# Fitting an antibody to a DUF433 protein

The target, a bacterial DUF433 domain-containing protein, poses a mixed chemical problem. Its site combines a largely hydrophobic helical surface with loops bearing charged side chains and exposed backbone. A binder has to cover the greasy parts while finding partners for the polar groups it buries.

Target sequence: MDWKKYIHSDPEILMGKPVVKGTRLAVDFLVGLFAAGWTEQQVLDNYPSLTTESLRAVFAYVAECMRDESLFVVPA

Starting antibody Fv: VH: EVQLVESGGGLVQPGGSLRLSCAASGFTINSYQMHWVRQAPGKGLEWVAYIWVPLGYTYYADSVKGRFTISADTSKNTAYLQMNSLRAEDTAVYYCARYDYINDDYVFEYWGQGTLVTVSS VL: DIQMTQSPSSLSASVGDRVTITCRASQSINSYLAWYQQKPGKAPKLLIYSASSLASGVPSRFSGSRSGTDFTLTISSLQPEDFATYYCQQNLDYTATFGQGTKVEIK

Co-folded model of the target and the binder:
Amino acid sequence: MDWKKYIHSDPEILMGKPVVKGTRLAVDFLVGLFAAGWTEQQVLDNYPSLTTESLRAVFAYVAECMRDESLFVVPA
Amino acid sequence: EVQLVESGGGLVQPGGSLRLSCAASGFTINSYQMHWVRQAPGKGLEWVAYIWVPLGYTYYADSVKGRFTISADTSKNTAYLQMNSLRAEDTAVYYCARYDYINDDYVFEYWGQGTLVTVSS
Amino acid sequence: DIQMTQSPSSLSASVGDRVTITCRASQSINSYLAWYQQKPGKAPKLLIYSASSLASGVPSRFSGSRSGTDFTLTISSLQPEDFATYYCQQNLDYTATFGQGTKVEIK
Repeated sequence: MDWKKYIHSDPEILMGKPVVKGTRLAVDFLVGLFAAGWTEQQVLDNYPSLTTESLRAVFAYVAECMRDESLFVVPA
Repeated sequence: EVQLVESGGGLVQPGGSLRLSCAASGFTINSYQMHWVRQAPGKGLEWVAYIWVPLGYTYYADSVKGRFTISADTSKNTAYLQMNSLRAEDTAVYYCARYDYINDDYVFEYWGQGTLVTVSS
Repeated sequence: DIQMTQSPSSLSASVGDRVTITCRASQSINSYLAWYQQKPGKAPKLLIYSASSLASGVPSRFSGSRSGTDFTLTISSLQPEDFATYYCQQNLDYTATFGQGTKVEIK
């Protein structure tokens, strides 16, 4: 999956947060809906600009970010 | 029908504390950003804080950082604003509002009626 | 921080007048600007989003426009129910910033 076709950053869109192209739906916002128990179908039904492909791209992007070791655990 | 009802306002002395509640109905807050916006008497609107409820991310205006804490209890479908070390300039009507995504934009479409906080000797 | 400078702070106008209120952003916010109407003792009500899109149920005499970082709310023919205070609000990020407000008084 080439997530670069679906995900980008633009300084004029949510201060450069990664978003689905053509929307103001940030990757972290969308991941948060799934964390809150939403299904893929609920997301697609409530956000008509999204497709199954663009949602797969969200997770492909996150997976690539995690592989580059830019994430770390902050002690409580 | 989406409704937001604030409560917990009142008179408090400088240095005191209050907790405001925003009870939501007609939707679950666990899918939204919930915001607090205040308005001092005769003054304009000032954004205070928000919480992205699903992940618990919070952000605060500089004027309240370190004194106010926004939180949510999804089991009660309620957002809170804990206000500590209150000052006279915190005197305001406090509104809660839901941040909605409409036509690829974010808006404050739903507001509560507000609750008055008076900080006075 | 994005600063929103609104002008004028107040104005007086007669029923039927064309009223224009301006709001200037301290940096580019694209078209991510909303306008709200607030009557005394009431919560704000959304009028305009995305600089020029009319919110549901809002009369067509209200319109919004953008030129760079300058935004304009226009009431084409002022009605008695339009006596209120108007606020712009930047929508570029989640940390909303409001203009100072413009009080519109009917002569």

Every structure and binding verdict here comes from computation, not from an experiment. H: and L: mark the antibody's heavy and light chains, each numbered sequentially, and unprefixed residues belong to the target. Each mutant is built on, and compared with, the best design so far, called the working design.

## H:D104W

Problem: H:D104 in CDR-H3 only grazes G22, T23, R24 and S49. What happens with tryptophan there?

Solution: The mutant underperforms badly in silico and is dropped. It yields no reliable model of the complex, so we can only infer that the indole is too bulky for this spot.

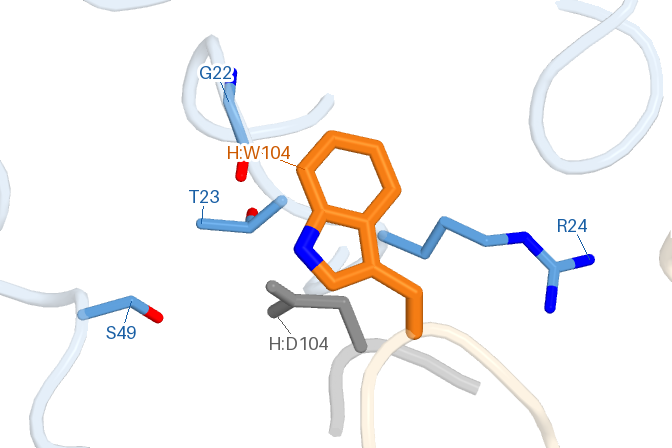
H:D104W near G22, T23, R24 and S49, with the old side chain gray, the new one orange and target residues blue. Dashes in these pictures mark polar contacts in a single prediction; only those that persist from model to model count as bonds in the text.

## L:L92K

Problem: L:L92 in CDR-L3 rests against E12 and M15, and its backbone hydrogen-bonds to L14 and R24. How does lysine compare?

Solution: The prediction is essentially unchanged, so leucine stays. Lysine forms a salt bridge with E12 and keeps the R24 bond, but loses M15 and L14. The gain and losses may cancel.

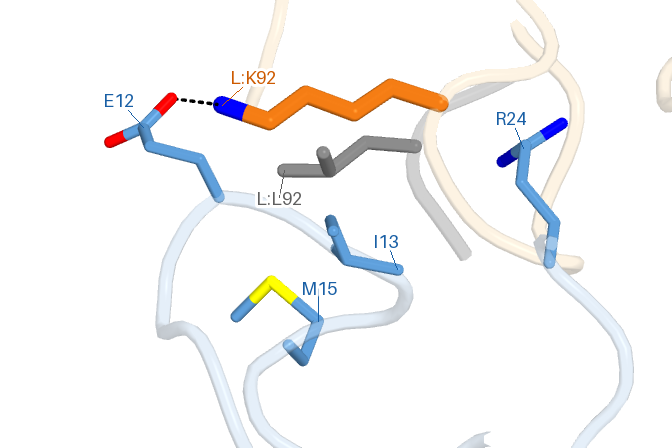
L:L92K with E12, I13, M15 and R24.

## H:Y101F

Problem: H:Y101 in CDR-H3 lies against R24, L25 and Y47 and hydrogen-bonds to the R24 backbone. Does removing its hydroxyl matter?

Solution: Phenylalanine is predicted to bind worse and is set aside. No dependable pose emerges, but the hydroxyl probably helps fix the ring against the target's loop.

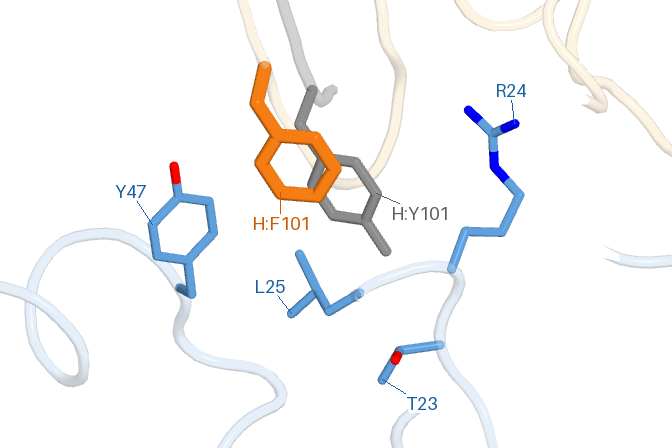
H:Y101F with T23, R24, L25 and Y47.

## H:Q33F

Problem: H:Q33 in CDR-H1 makes no consistent contact with the target. What does phenylalanine do here?

Solution: It comes out ahead in the prediction and joins the working design. The new ring meets F29, which H:W52 also touches, and likely extends the cover over this hydrophobic helix.

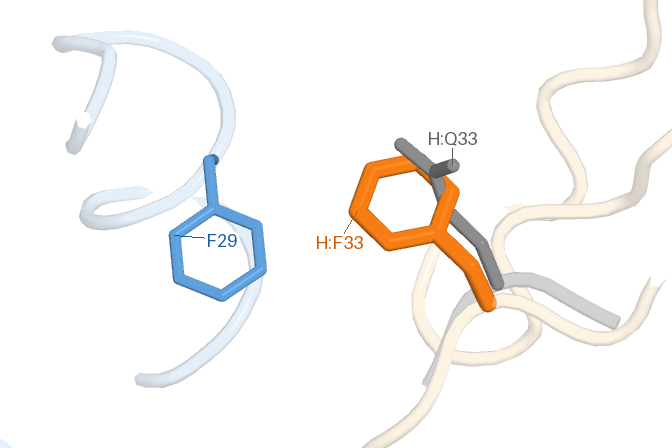
H:Q33F with F29.

## H:Y106E

Problem: H:Y106 in CDR-H3 leans on R24 and hydrogen-bonds to its backbone. How does a negative charge fare instead?

Solution: Glutamate underperforms in silico, and tyrosine stays. A salt bridge to R24 forms, but both of tyrosine's interactions vanish, and H:Y101 loses its hold on R24 too. One charge pair apparently cannot replace that aromatic network.

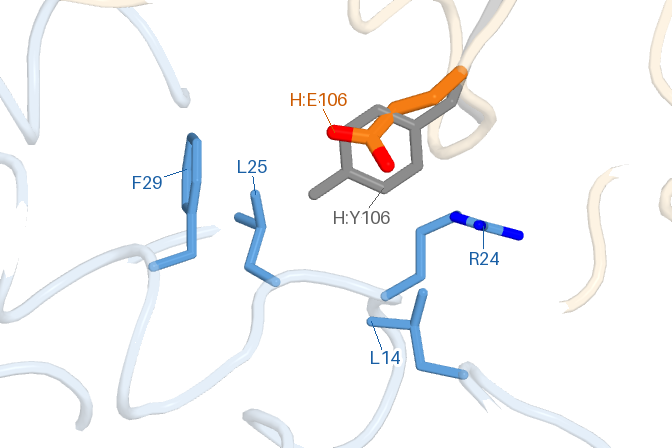
H:Y106E with L14, R24, L25 and F29.

## L:L92Q

Problem: L:L92 touches E12 and M15, with backbone bonds to L14 and R24. What about a neutral, polar glutamine?

Solution: The two designs are about level in the prediction, and leucine remains. Glutamine retains only the M15 contact, while neighboring L:N91 gains a hydrogen bond to R24, perhaps compensating.

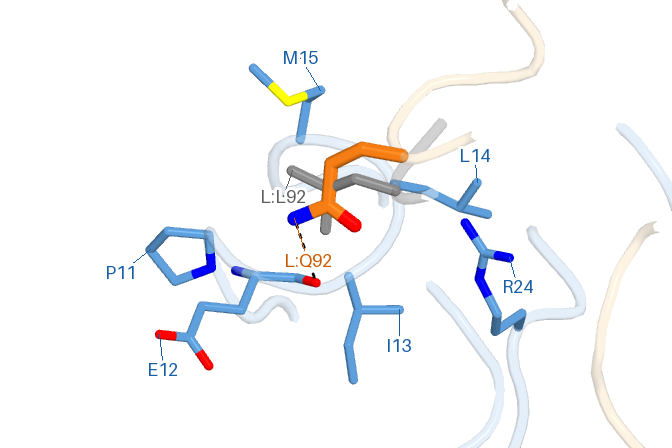
L:L92Q with E12, L14, M15 and R24.

## L:D93V

Problem: L:D93 in CDR-L3 sits against M15. How does hydrophobic valine suit that neighbor?

Solution: This mutant is predicted to bind worse and is discarded. Valine still touches M15, while a hydrogen bond from L:S28 to E12 disappears. The contacts offer no firm explanation, though aspartate may help shape the loop.

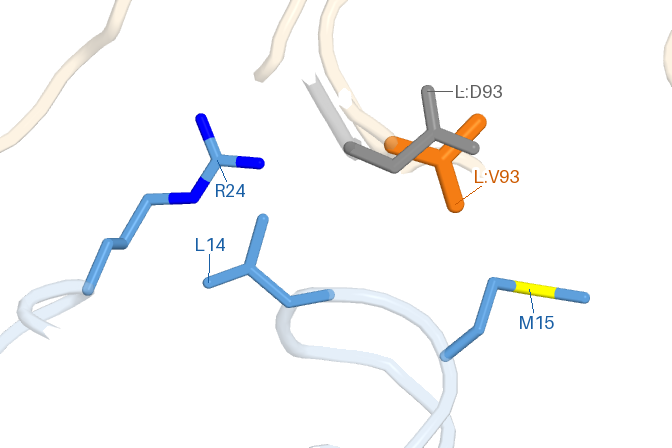
L:D93V with L14, M15 and R24.

## H:S31G

Problem: H:S31 in CDR-H1 both contacts and hydrogen-bonds to W38. What follows from deleting its side chain?

Solution: Glycine outperforms serine by a wide margin in silico and is carried forward. It only brushes L33 and W38, but the backbone of H:N30 now hydrogen-bonds to W38. Glycine's small size and flexibility plausibly let the loop settle into a better fit. The gain comes even though L:S28 and L:L92 both lose contact with E12.

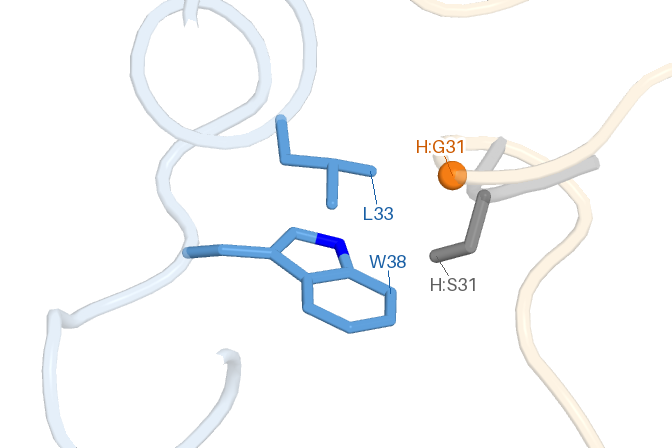
H:S31G with L33 and W38.

## H:D104G

Problem: H:D104 still makes only glancing contact with G22, T23, R24 and S49. How does glycine do?

Solution: Predicted binding hardly moves, so aspartate is retained. Glycine adds a backbone hydrogen bond to R24. Together with the tryptophan mutant, this suggests a position that can spare its side chain but cannot take a large one.

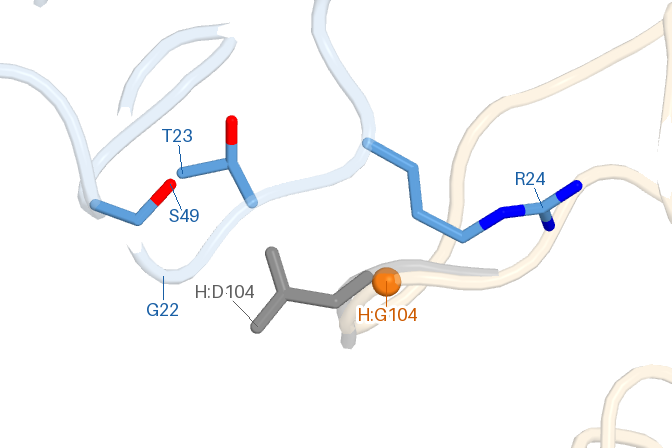
H:D104G with G22, T23, R24 and S49.

## L:L92D

Problem: L:L92 now touches M15 and bonds to R24 through its backbone. What does aspartate change?

Solution: The prediction is again a draw, and the working design stands. Aspartate keeps M15 and loses the R24 bond, while L:N91 gains one. With positive, neutral and negative replacements all tolerated, side-chain identity seems to count for little here.

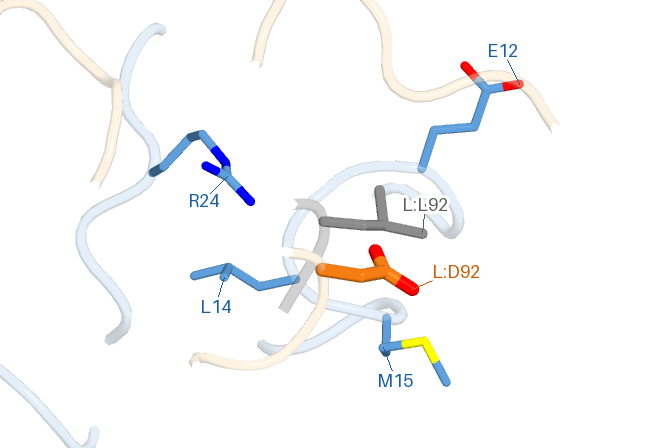
L:L92D with E12, L14, M15 and R24.

## H:Y101W

Problem: H:Y101 pairs a hydrogen bond to the R24 backbone with packing against R24, L25 and Y47. How does a larger aromatic perform?

Solution: Tryptophan comes out behind in the prediction and is not kept. It touches the same residues, but both this position and H:Y106 lose their bonds to the R24 backbone. H:D104 picks up such a bond and contacts T23, evidently without making up the difference. As with phenylalanine, the missing hydroxyl is the likely cause.

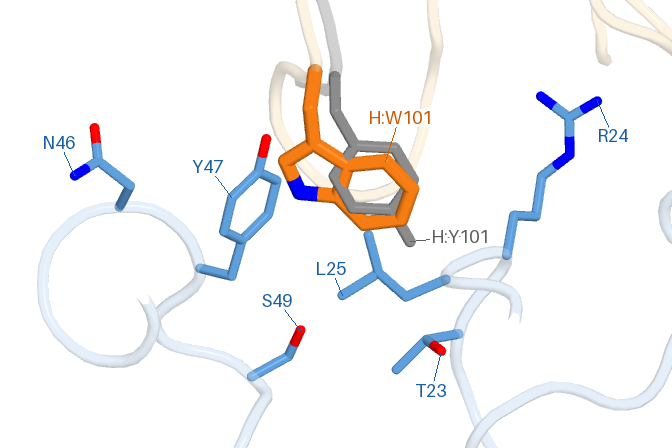
H:Y101W with R24, L25 and Y47.

## L:Y32N

Problem: L:Y32 in CDR-L1 rests on R24. What if it becomes a small amide?

Solution: Asparagine performs about as well in silico, leaving tyrosine in place. It still touches R24 and adds a hydrogen bond to it, which may offset the lost ring.

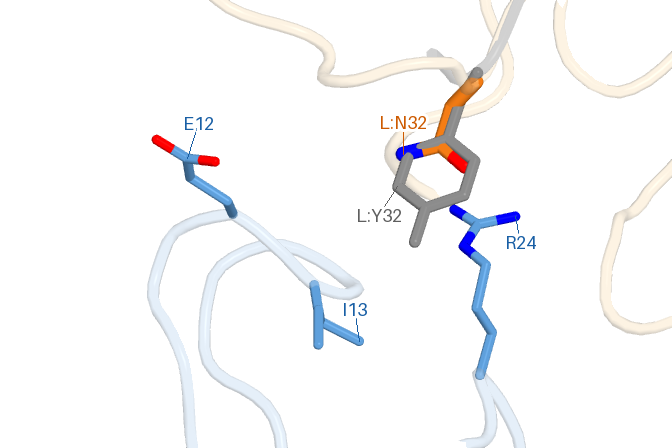
L:Y32N with E12, I13 and R24.

## H:N30D

Problem: H:N30 in CDR-H1 lies against A36, its backbone bonded to W38. Does a similarly shaped acid behave differently?

Solution: Aspartate is predicted to bind worse, so asparagine stays. The hydrogen bond is gone, and A36 and W38 are only skimmed. A charge is probably costly to bury against these nonpolar residues.

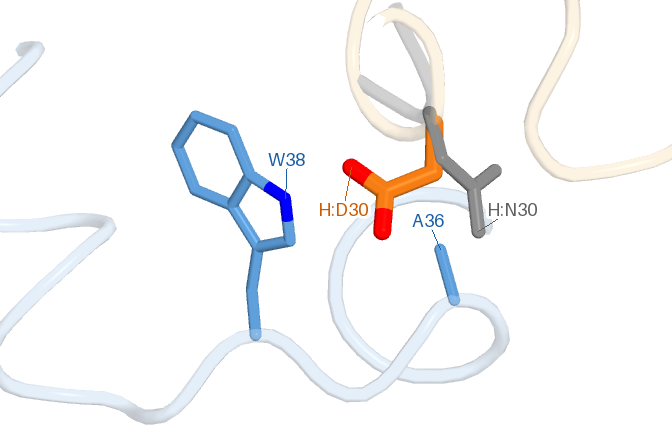
H:N30D with A36 and W38.

## H:F33H

Problem: H:F33 sits against F29. How does a smaller, more polar ring compare?

Solution: Histidine ties with it, near enough, in the prediction, and phenylalanine is retained. The F29 contact survives, suggesting that a flat ring matters more than strong hydrophobicity.

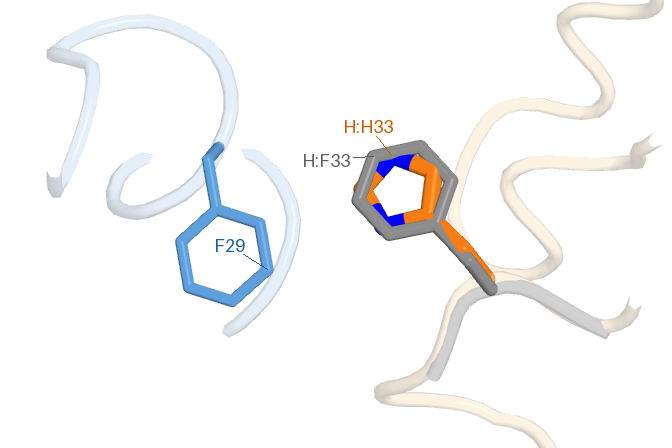
H:F33H with F29.

## H:N30W

Problem: H:N30 contacts A36 and hydrogen-bonds to W38 through its backbone. What does an indole do in its place?

Solution: The mutant falls far behind in the prediction and is dropped. Tryptophan spreads over A36, G37 and W38, and L:L92 regains E12, but the W38 bond is lost and H:P54 leaves G32. The bulk probably displaces the heavy-chain loops. Both replacements at this position forfeit the same hydrogen bond.

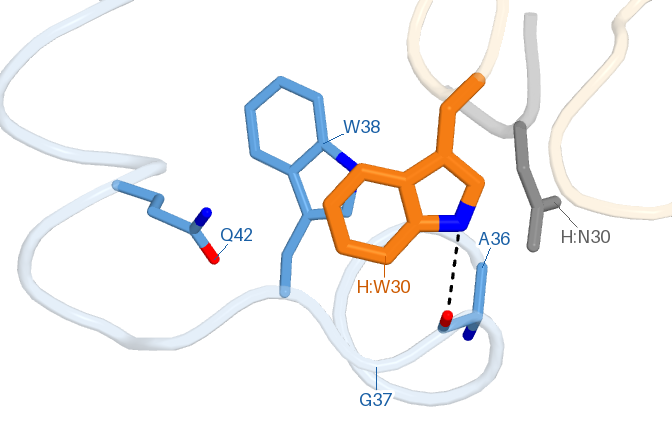
H:N30W with A36, G37, W38 and Q42.

## The resulting design

The best design overall carries H:Q33F and H:S31G. It is predicted to bind far better than the starting antibody, and its modelled interface is moderately confident.

Final sequence: VH: EVQLVESGGGLVQPGGSLRLSCAASGFTINGYFMHWVRQAPGKGLEWVAYIWVPLGYTYYADSVKGRFTISADTSKNTAYLQMNSLRAEDTAVYYCARYDYINDDYVFEYWGQGTLVTVSS VL: DIQMTQSPSSLSASVGDRVTITCRASQSINSYLAWYQQKPGKAPKLLIYSASSLASGVPSRFSGSRSGTDFTLTISSLQPEDFATYYCQQNLDYTATFGQGTKVEIK

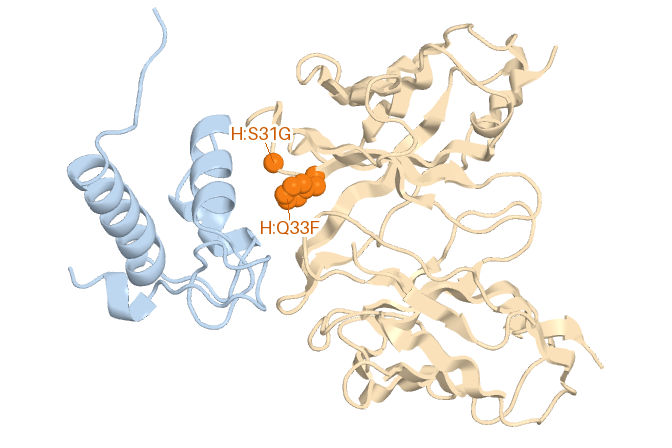
The final complex, with the target pale blue, the binder pale orange and side chains that differ from the start as orange spheres.

## What this target wants

The predictions favor a binder that surrounds R24. Tyrosines at H:101 and H:106 pack against it and bond to its backbone, while H:D105 supplies a salt bridge. The light chain adds backbone bonds from L:N91 and L:L92, and L:Y94 covers L14.

On the helix, the models favor a ring at H:33 facing F29, alongside H:W52, H:P54 and H:L55, which cover the stretch from F29 to A36 but were never varied. Near W38, they prefer glycine at H:31 and a compact, neutral asparagine at H:30.

L:92 and L:32 tolerate the polar replacements tried, and H:104 accepts glycine. The predictions argue against bulk at H:104 or H:30, an acid at H:30 or H:106, valine at L:93, and losing the hydroxyl of H:Y101.